# A Minibinder for a LUD Domain-Containing Protein, One Variant at a Time

The target is the LUD domain-containing protein from an Anaerolineae bacterium.

Target sequence: MKPVISETLIHIFLKNLEALGASWELEANPIAARLALLRYLQELKRPEILAWRPEALPLPGLAEAMAGIGLTLIPTQRRNLNPNLLVGLTSADAALADTGSLVLHLQEGRSWLPGLITLHHVALLPLDRLFPDMAAWRRAWMRTRPQDLASTLIITGPSRADDIELHPHRGMFGPGRQHVILYHASGQT

Starting minibinder sequence: MTIEELFEVLEEQAKSDDPETRRVAKGLLAFLESGSDEAKKVQEELQEDPELLEFVIERLKARRRQ

Backbone model:
Amino acid sequence: MKPVISETLIHIFLKNLEALGASWELEANPIAARLALLRYLQELKRPEILAWRPEALPLPGLAEAMAGIGLTLIPTQRRNLNPNLLVGLTSADAALADTGSLVLHLQEGRSWLPGLITLHHVALLPLDRLFPDMAAWRRAWMRTRPQDLASTLIITGPSRADDIELHPHRGMFGPGRQHVILYHASGQT
Amino acid sequence: MTIEELFEVLEEQAKSDDPETRRVAKGLLAFLESGSDEAKKVQEELQEDPELLEFVIERLKARRRQ
């Protein structure tokens, strides 16, 4: 039995996303999330989307679905990438409610490019990947994949840095714009 | 193209009068200079893959389209 994710935790995360200047949509199930994603990408009017490899995305068949509405999923491992790829698509391997952060575990087919070099990062977040804070995430994650911390990118909203000085817990680095589609991965209502 | 050239592009764009260009440049610069293991791996990747480095530099130089 999969637990229902706390509505309080979701509310905290969404408030922190908004405070960071990111936008979001919350969907009841994966089918609704897929439709929300396709609708959102189509309205950006950019036919090519720089993305994690389809197998790394949490919704199946996205490459085919995107093609059906005139969009092309461009995997980050493709050679000769078009420099006008302005929209990036990833999932998030975790999210941190207290900071509004997305955690991306980078590996083959899941590169840093869509989250950091595009103007507009769109992220899919299954809600069973939402944690209250970094400590909770680290405890859960370290039990299964302890060596992957060296390949972890944490994005906290769109970039807000005015200079190069480092500050904890603020959006020091991230995309120019960020949109997060959250959804209940197995629950309804 | 060289990783020094990438840093020069980022430093110039961090002073851009276009907010989105400035945000991306400052964010990527802060990441690459963070000293994290991931940033070091990304810098190594860029040094070892000239096509990727060229794409990143060209992506950054590509302005918003009219």

All structures and binding effects described here are computed predictions; none has been measured.

1. The first variant carries the substitutions E33D and L46F in helices 2 and 3 and E58K in helix 4, and its modelled interaction gets much weaker. In the starting design, Leu46 packs against the target's Trp112 and Glu58 against its Pro83, while Glu33 has no lasting contact. The model no longer settles on a position for the variant, so its new contacts cannot be read. Phenylalanine is bulkier than leucine and may fit less well beside Trp112, but the three changes are not separated. The starting design remains the current lead.

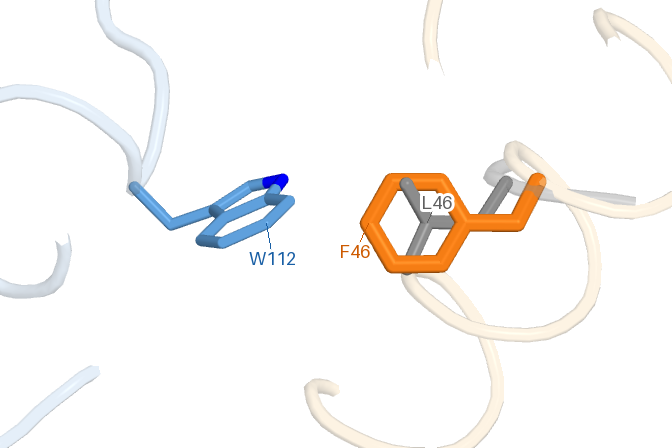
L46F beside the target's Trp112, with the old side chain in gray, the new one in orange and the target in blue, the variant laid onto the earlier design's pose. Dashes in these pictures mark polar contacts in a single prediction; a bond that most other predictions lack is treated as absent in the text.

2. From the same lead, the next variant combines R23M in helix 2, F55M in helix 4 and R65L in a loop. It is strongly disfavored by the calculation, with no dependable placement on the target. Before the change, Phe55 packs on the target's Leu81, Asn82, Pro83, Leu113 and Ile117. Arg23 contacts Ser159 and Gly176, and Arg65 only grazes Arg46. Methionine lacks the aromatic ring of phenylalanine, which may cost contact at position 55. The lead is unchanged.

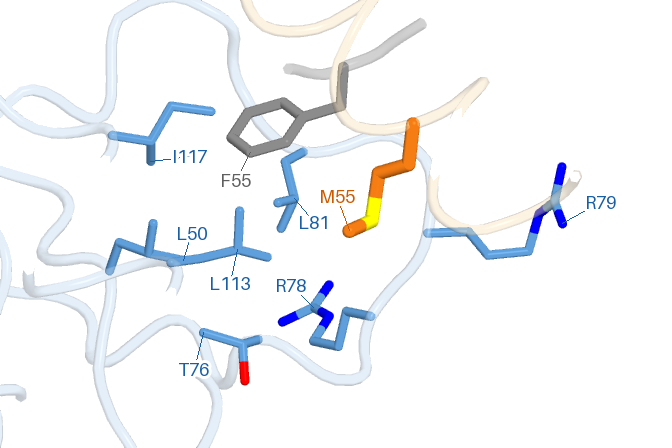
F55M with the target's Leu50, Thr76, Arg78, Arg79, Leu81, Leu113 and Ile117.

3. Here the substitutions are K26V in helix 2, K41M in helix 3 and D49A in a loop, a set predicted to be harmful. In the lead, Asp49 forms a salt bridge with the target's Arg79 and Lys41 hydrogen-bonds to Ser151, while Lys26 lies at the edge of contact with Ala161, Asp163 and Met172. The variant's pose is too uncertain to show what replaces them. Alanine has no charge to pair with Arg79, a likely part of the loss. The starting design stays in the lead.

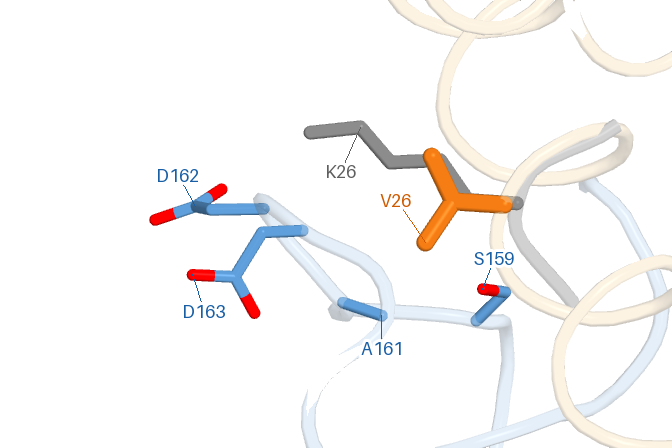
K26V with the target's Ser159, Ala161, Asp162 and Asp163, the variant laid onto the earlier design's pose.

4. R23M returns in this variant, now with E45R in helix 3 and R65Y in the loop near the chain's end, and the result is expected to be a much weaker binder. In the lead, the side chain of Arg23 hydrogen-bonds to the backbone of the target's Gly176, while Arg23's own backbone bonds to Ser159. Glu45 hydrogen-bonds to Trp112. Methionine cannot replace the side-chain hydrogen bond, which may contribute, though the variant yields no reliable contacts to check. The lead does not move.

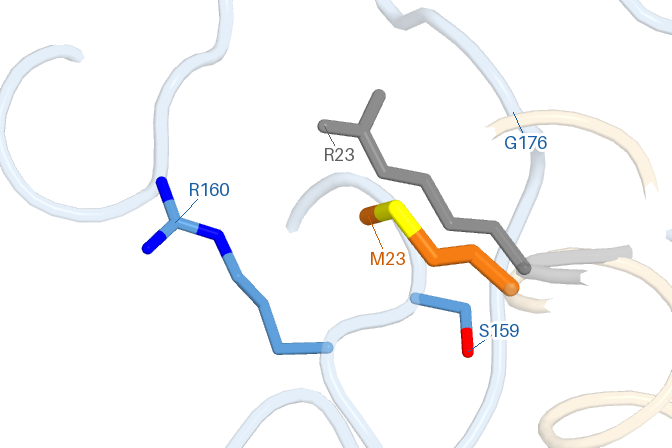
R23M with the target's Ser159, Arg160 and Gly176, the variant laid onto the earlier design's pose.

5. E20R in helix 2, L46K in helix 3 and V56I in helix 4 make up the next variant, and the modelled interaction becomes much weaker. Glu20 packs on the target's Arg177 in the lead, Leu46 on Trp112, and Val56 makes only marginal contact with Trp112, Leu113 and Ile117. Arginine at position 20 would set one positive charge near another, a plausible source of repulsion. Since the binder has no trustworthy position in this prediction, that remains an inference. The starting design is kept.

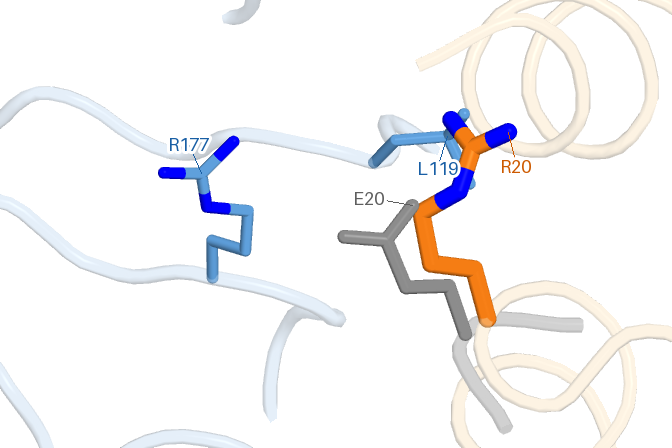
E20R with the target's Leu119 and Arg177, the variant laid onto the earlier design's pose.

6. This variant joins E33D, K41A and F55L, in helices 2, 3 and 4. The calculation disfavors it by a wide margin. Lys41 loses the side chain that hydrogen-bonds to the target's Ser151, and Phe55 is replaced where it packs on Leu81, Asn82, Pro83, Leu113 and Ile117. Leucine is nonpolar like phenylalanine but smaller and without a ring, so it may cover less of this surface. No firm pose is available to confirm this, and the lead stays as it was.

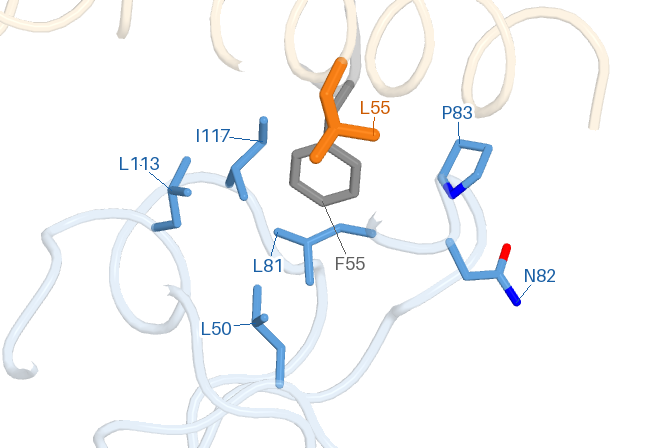
F55L with the target's Leu50, Leu81, Asn82, Pro83, Leu113 and Ile117.

7. With V24W and K26T in helix 2 and D49E in the loop, the variant is predicted to be severely harmful to binding. Val24 packs on the target's Ile117 in the lead, Lys26 sits at the margin, and Asp49 pairs with Arg79. Glutamate keeps the negative charge at position 49, so loss of charge there is not the explanation. Tryptophan is far larger than valine and may crowd the neighborhood of Ile117. The prediction gives no stable arrangement, and the starting design remains the lead.

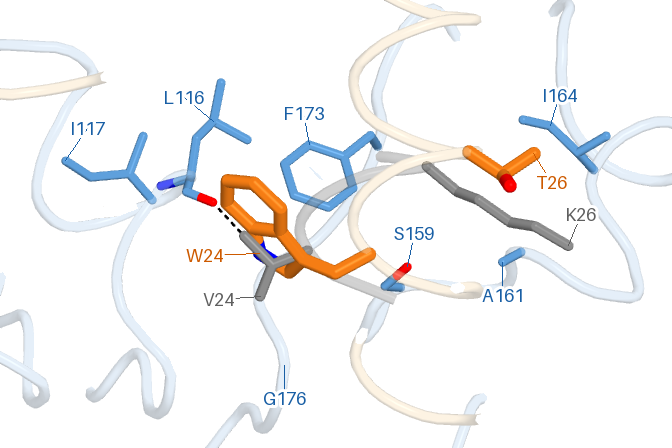
V24W and K26T with the target's Leu116, Ile117, Ser159, Ala161, Ile164, Phe173 and Gly176.

8. The substitutions are now G27M in helix 2 with V42F and L46S in helix 3, and the variant is expected to be a much weaker binder. Gly27 lies lightly against the target's Ser159, Met172, Phe173 and Gly174, and both Val42 and Leu46 pack on Trp112. Serine is small and polar, so it is probably a poor substitute for leucine against that tryptophan. The contributions of the two larger side chains cannot be separated from it, as the variant's pose is unresolved. The lead is retained.

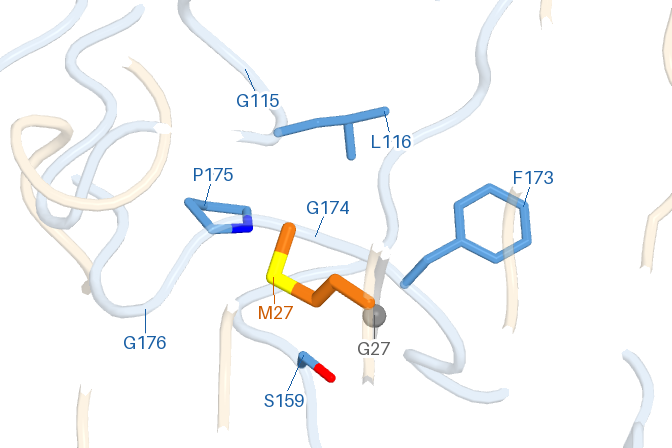
G27M with the target's Gly115, Leu116, Ser159, Phe173, Gly174, Pro175 and Gly176, the variant laid onto the earlier design's pose.

9. E20R appears again, together with L46M in helix 3 and R65L in the loop. The modelled interaction again gets much weaker, and the binder's placement is not dependable. The lead's contacts at stake are Glu20 with the target's Arg177, Leu46 with Trp112, and a slight touch between Arg65 and Arg46. Methionine is nonpolar, like leucine, so a change in polarity would not explain a loss at position 46. Like charges at position 20 remain a possible cause, not a proven one. The starting design still leads.

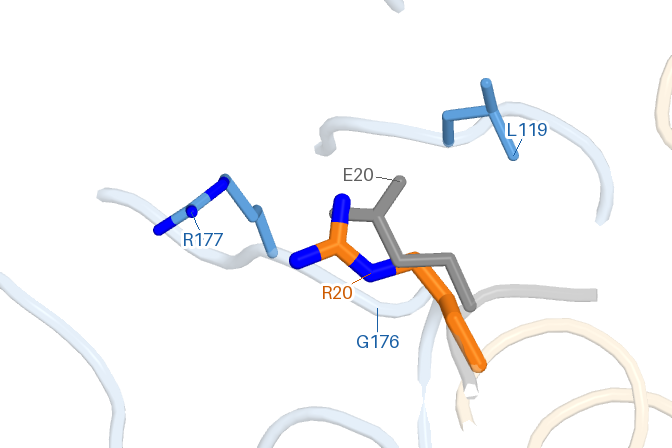
E20R with the target's Leu119, Gly176 and Arg177.

10. R23K in helix 2 is combined with E51L and L52M in helix 4, and the variant is disfavored by the calculation. This time the contacts can be read. Lys23 keeps its backbone hydrogen bond to the target's Ser159 and packs on Ser159 and Asp162, but the side-chain bond to Gly176 disappears. Met52 still packs on Leu113 and adds Trp112. Leu51 merely grazes Arg79, where Glu51 had a salt bridge, and also loses its hydrogen bond to the backbone of Asn80. An uncharged leucine cannot pair with Arg79, which probably matters here. The lead holds.

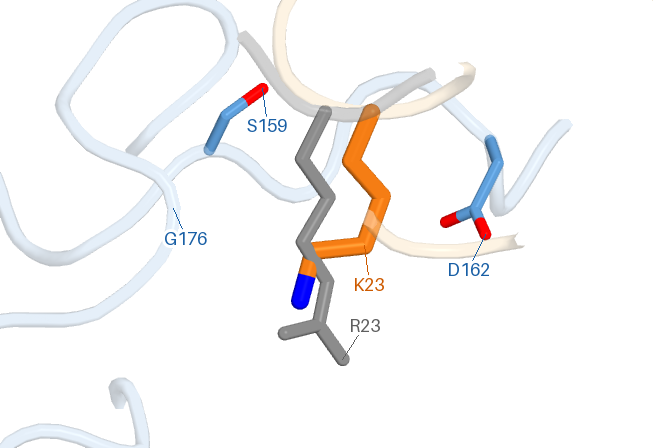
R23K with the target's Ser159, Asp162 and Gly176.

11. The next variant has E33Q in helix 2 and E51A and F55W in helix 4, and is predicted to be very harmful. Alanine at position 51 removes the charge that pairs with the target's Arg79. At position 55, tryptophan replaces a phenylalanine that packs on Leu81, Asn82, Pro83, Leu113 and Ile117. Tryptophan keeps aromatic character but is larger, so size may be the difficulty there. The calculation does not locate the variant securely, and the lead is unchanged.

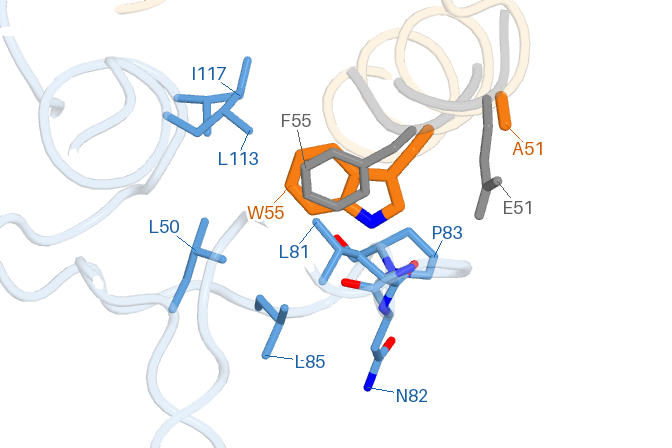
F55W and E51A with the target's Leu50, Leu81, Asn82, Pro83, Leu85, Leu113 and Ile117.

12. R23H in helix 2, V56A in helix 4 and R65M in the loop form the next set, and the modelled interaction gets much weaker. Arg23 is the main contact affected, through the target's Ser159 and Gly176; Val56 and Arg65 are marginal. Histidine is shorter than arginine and may not reach the same partners. With no credible pose for the variant, the contacts cannot test that idea or divide the loss among the three changes. The starting design remains the lead.

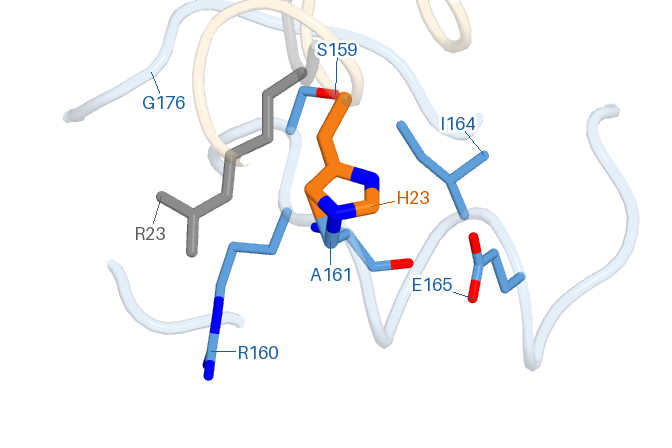
R23H with the target's Ser159, Arg160, Ala161, Ile164, Glu165 and Gly176.

13. G27N in helix 2 is joined by E38V and V42A in helix 3, and this variant is strongly favored by the calculation. It becomes the current lead, carrying all three substitutions forward. The side chain of Asn27 hydrogen-bonds to the backbone of the target's Phe173, something glycine, without a side chain, could not do. Val38 packs on Leu106 and Ser151, and its backbone bonds to that of Ala150. Ala42 still packs on Trp112. Some contacts are lost, including Glu20 with Arg177, and the gain belongs to the set, not to any one change.

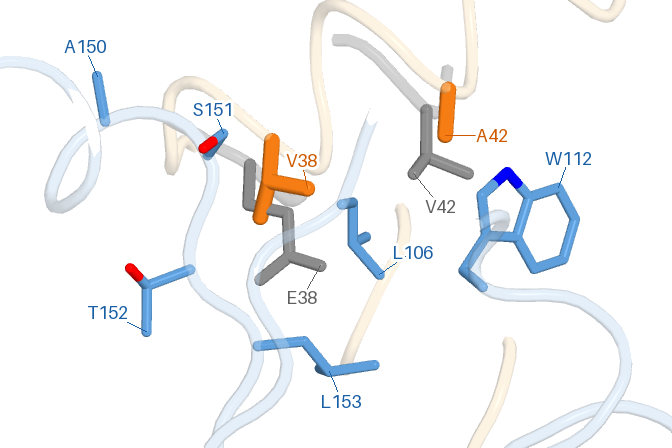
E38V and V42A with the target's Leu106, Trp112, Ala150, Ser151, Thr152 and Leu153.

14. On the new lead, A14S in helix 1, R23K in helix 2 and D37P in helix 3 are predicted to be helpful together. All three are carried forward. Lys23 packs on the target's Pro158, Ser159 and Gly176, and its side chain hydrogen-bonds to the backbone of Gly176 where Arg23 had bonded to that of Arg160. Pro37 packs on Leu149 as well as Ala150, and its nonpolar side chain probably suits them better than charged aspartate. Asn27 loses its hydrogen bond to Phe173, while position 14 touches nothing on the target before or after.

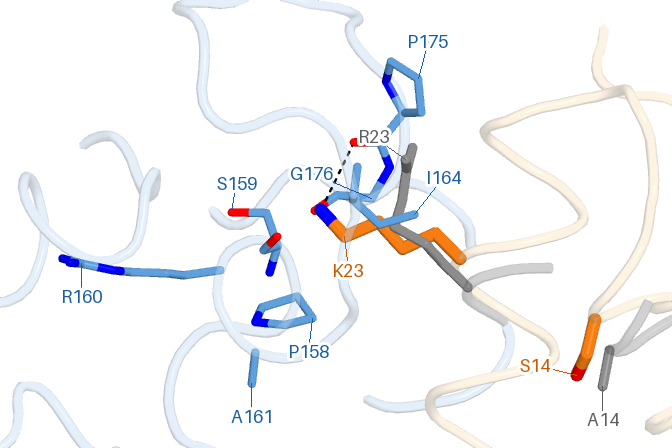
R23K and A14S with the target's Pro158, Ser159, Arg160, Ala161, Ile164, Pro175 and Gly176.

15. The variant with E20I in helix 2, P37W in helix 3 and R64M in the terminal loop is expected to be a much weaker binder. Trp37 keeps Ala150 of the target but loses Leu149, and Met64 loses the packing that Arg64 has on Leu119. Ile20 makes only light contact with Leu119 and Arg177. Tryptophan is nonpolar like proline, so its larger size is the likelier problem at position 37. Elsewhere, Lys23 leaves Gly176 and Val24 leaves Ile117. The lead from the previous variant stands.

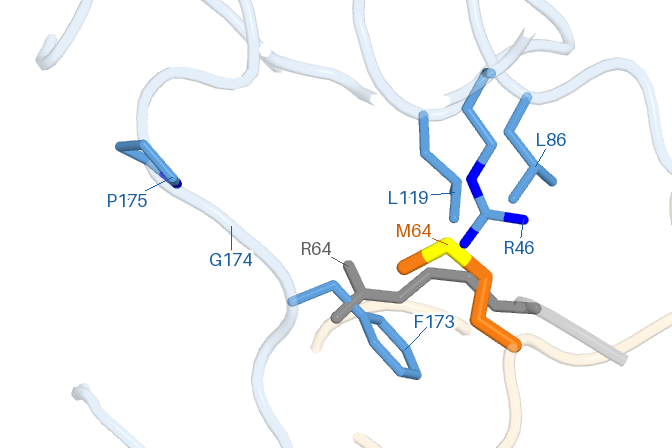
R64M with the target's Arg46, Leu86, Leu119, Phe173, Gly174 and Pro175.

16. K23G in helix 2, E45R in helix 3 and D49G in the loop are tried together, and the calculation disfavors them. All three positions lose their steady contact with the target. Lys23 had packed on Pro158, Ser159 and Gly176, Glu45 had hydrogen-bonded to Trp112, and Asp49 had formed a salt bridge with Arg79. Glycine has no side chain to supply either the packing at position 23 or the charge at position 49, so the weakening is unsurprising. The lead is not replaced.

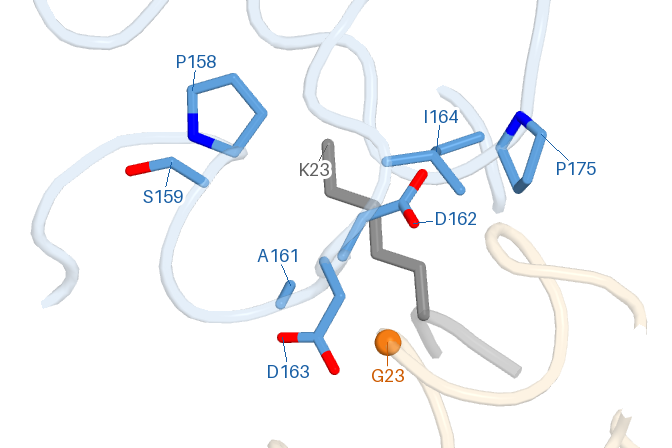
K23G with the target's Pro158, Ser159, Ala161, Asp162, Asp163, Ile164 and Pro175.

17. Q13E in helix 1, L29K in helix 2 and L60I in helix 4 give a variant whose modelled interaction gets stronger. It becomes the current lead with all three substitutions. None of these positions had a steady contact with the target beforehand; afterward, only Ile60 comes near it, lightly touching Ile117. The contacts therefore do not explain the improvement, and no single substitution can be credited.

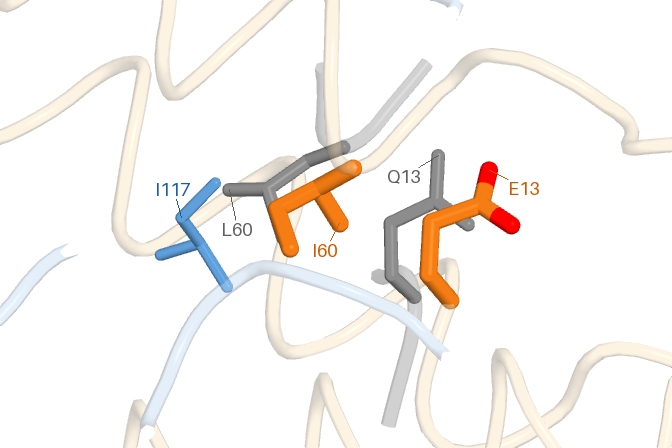
L60I and Q13E with the target's Ile117.

18. T21Q and K23R in helix 2 and V38Q in helix 3 are placed on that lead, and the set is predicted to be harmful. Arg23 packs on the target's Ser159 and Arg160, where Lys23 had packed on Pro175 and Gly176. Gln38 gains a side-chain hydrogen bond to the backbone of Thr152 but no longer packs on Ala150, perhaps because it is more polar than valine. Gln21 touches Leu119 as faintly as Thr21 did. The new hydrogen bond does not offset the overall loss, and the lead is kept.

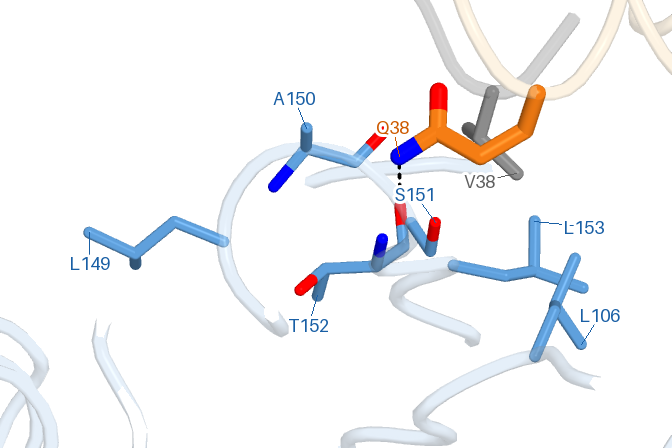
V38Q with the target's Leu106, Leu149, Ala150, Ser151, Thr152 and Leu153.

The overall best design is therefore the seventeenth variant, predicted to bind far more strongly than the starting design.

Final minibinder sequence: MTIEELFEVLEEESKSDDPETRKVAKNLKAFLESGSPVAKKAQEELQEDPELLEFVIERIKARRRQ

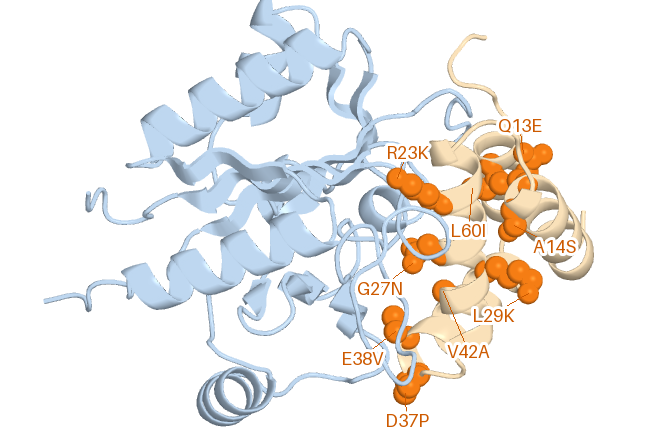
The whole final complex, with the target in pale blue, the binder in pale orange and the side chains that differ from the start as orange spheres.

What the predictions favor for this target is a binder whose second, third and fourth helices share the work. Phe55 covers the target's Leu81, Asn82, Pro83 and Ile117, and the sets replacing it with methionine, leucine or tryptophan all fare much worse. Leu46 and a small Ala42 pack on Trp112; every set changing Leu46 is strongly disfavored, though never in isolation. Beside Ala150, the predictions favor compact nonpolar side chains, Pro37 and Val38, over a bulky tryptophan or a polar glutamine.

Charge matters at the edges. Glu51 and Asp49 pair with the target's Arg79, and Glu20 with Arg177, so negative side chains suit these places and a positive one at position 20 looks risky. Glu45, which hydrogen-bonds to Trp112, is also best left alone, as both sets with arginine there do worse. Position 23 favors a long, positive side chain: lysine is in the best design, but it also appears in one weaker set, so its value depends on its surroundings. Asparagine at position 27 belongs to a strongly favored set, whereas methionine there belongs to a poor one.

These lessons come from substitutions made in threes, so they are guides to the next design, not verdicts on single residues.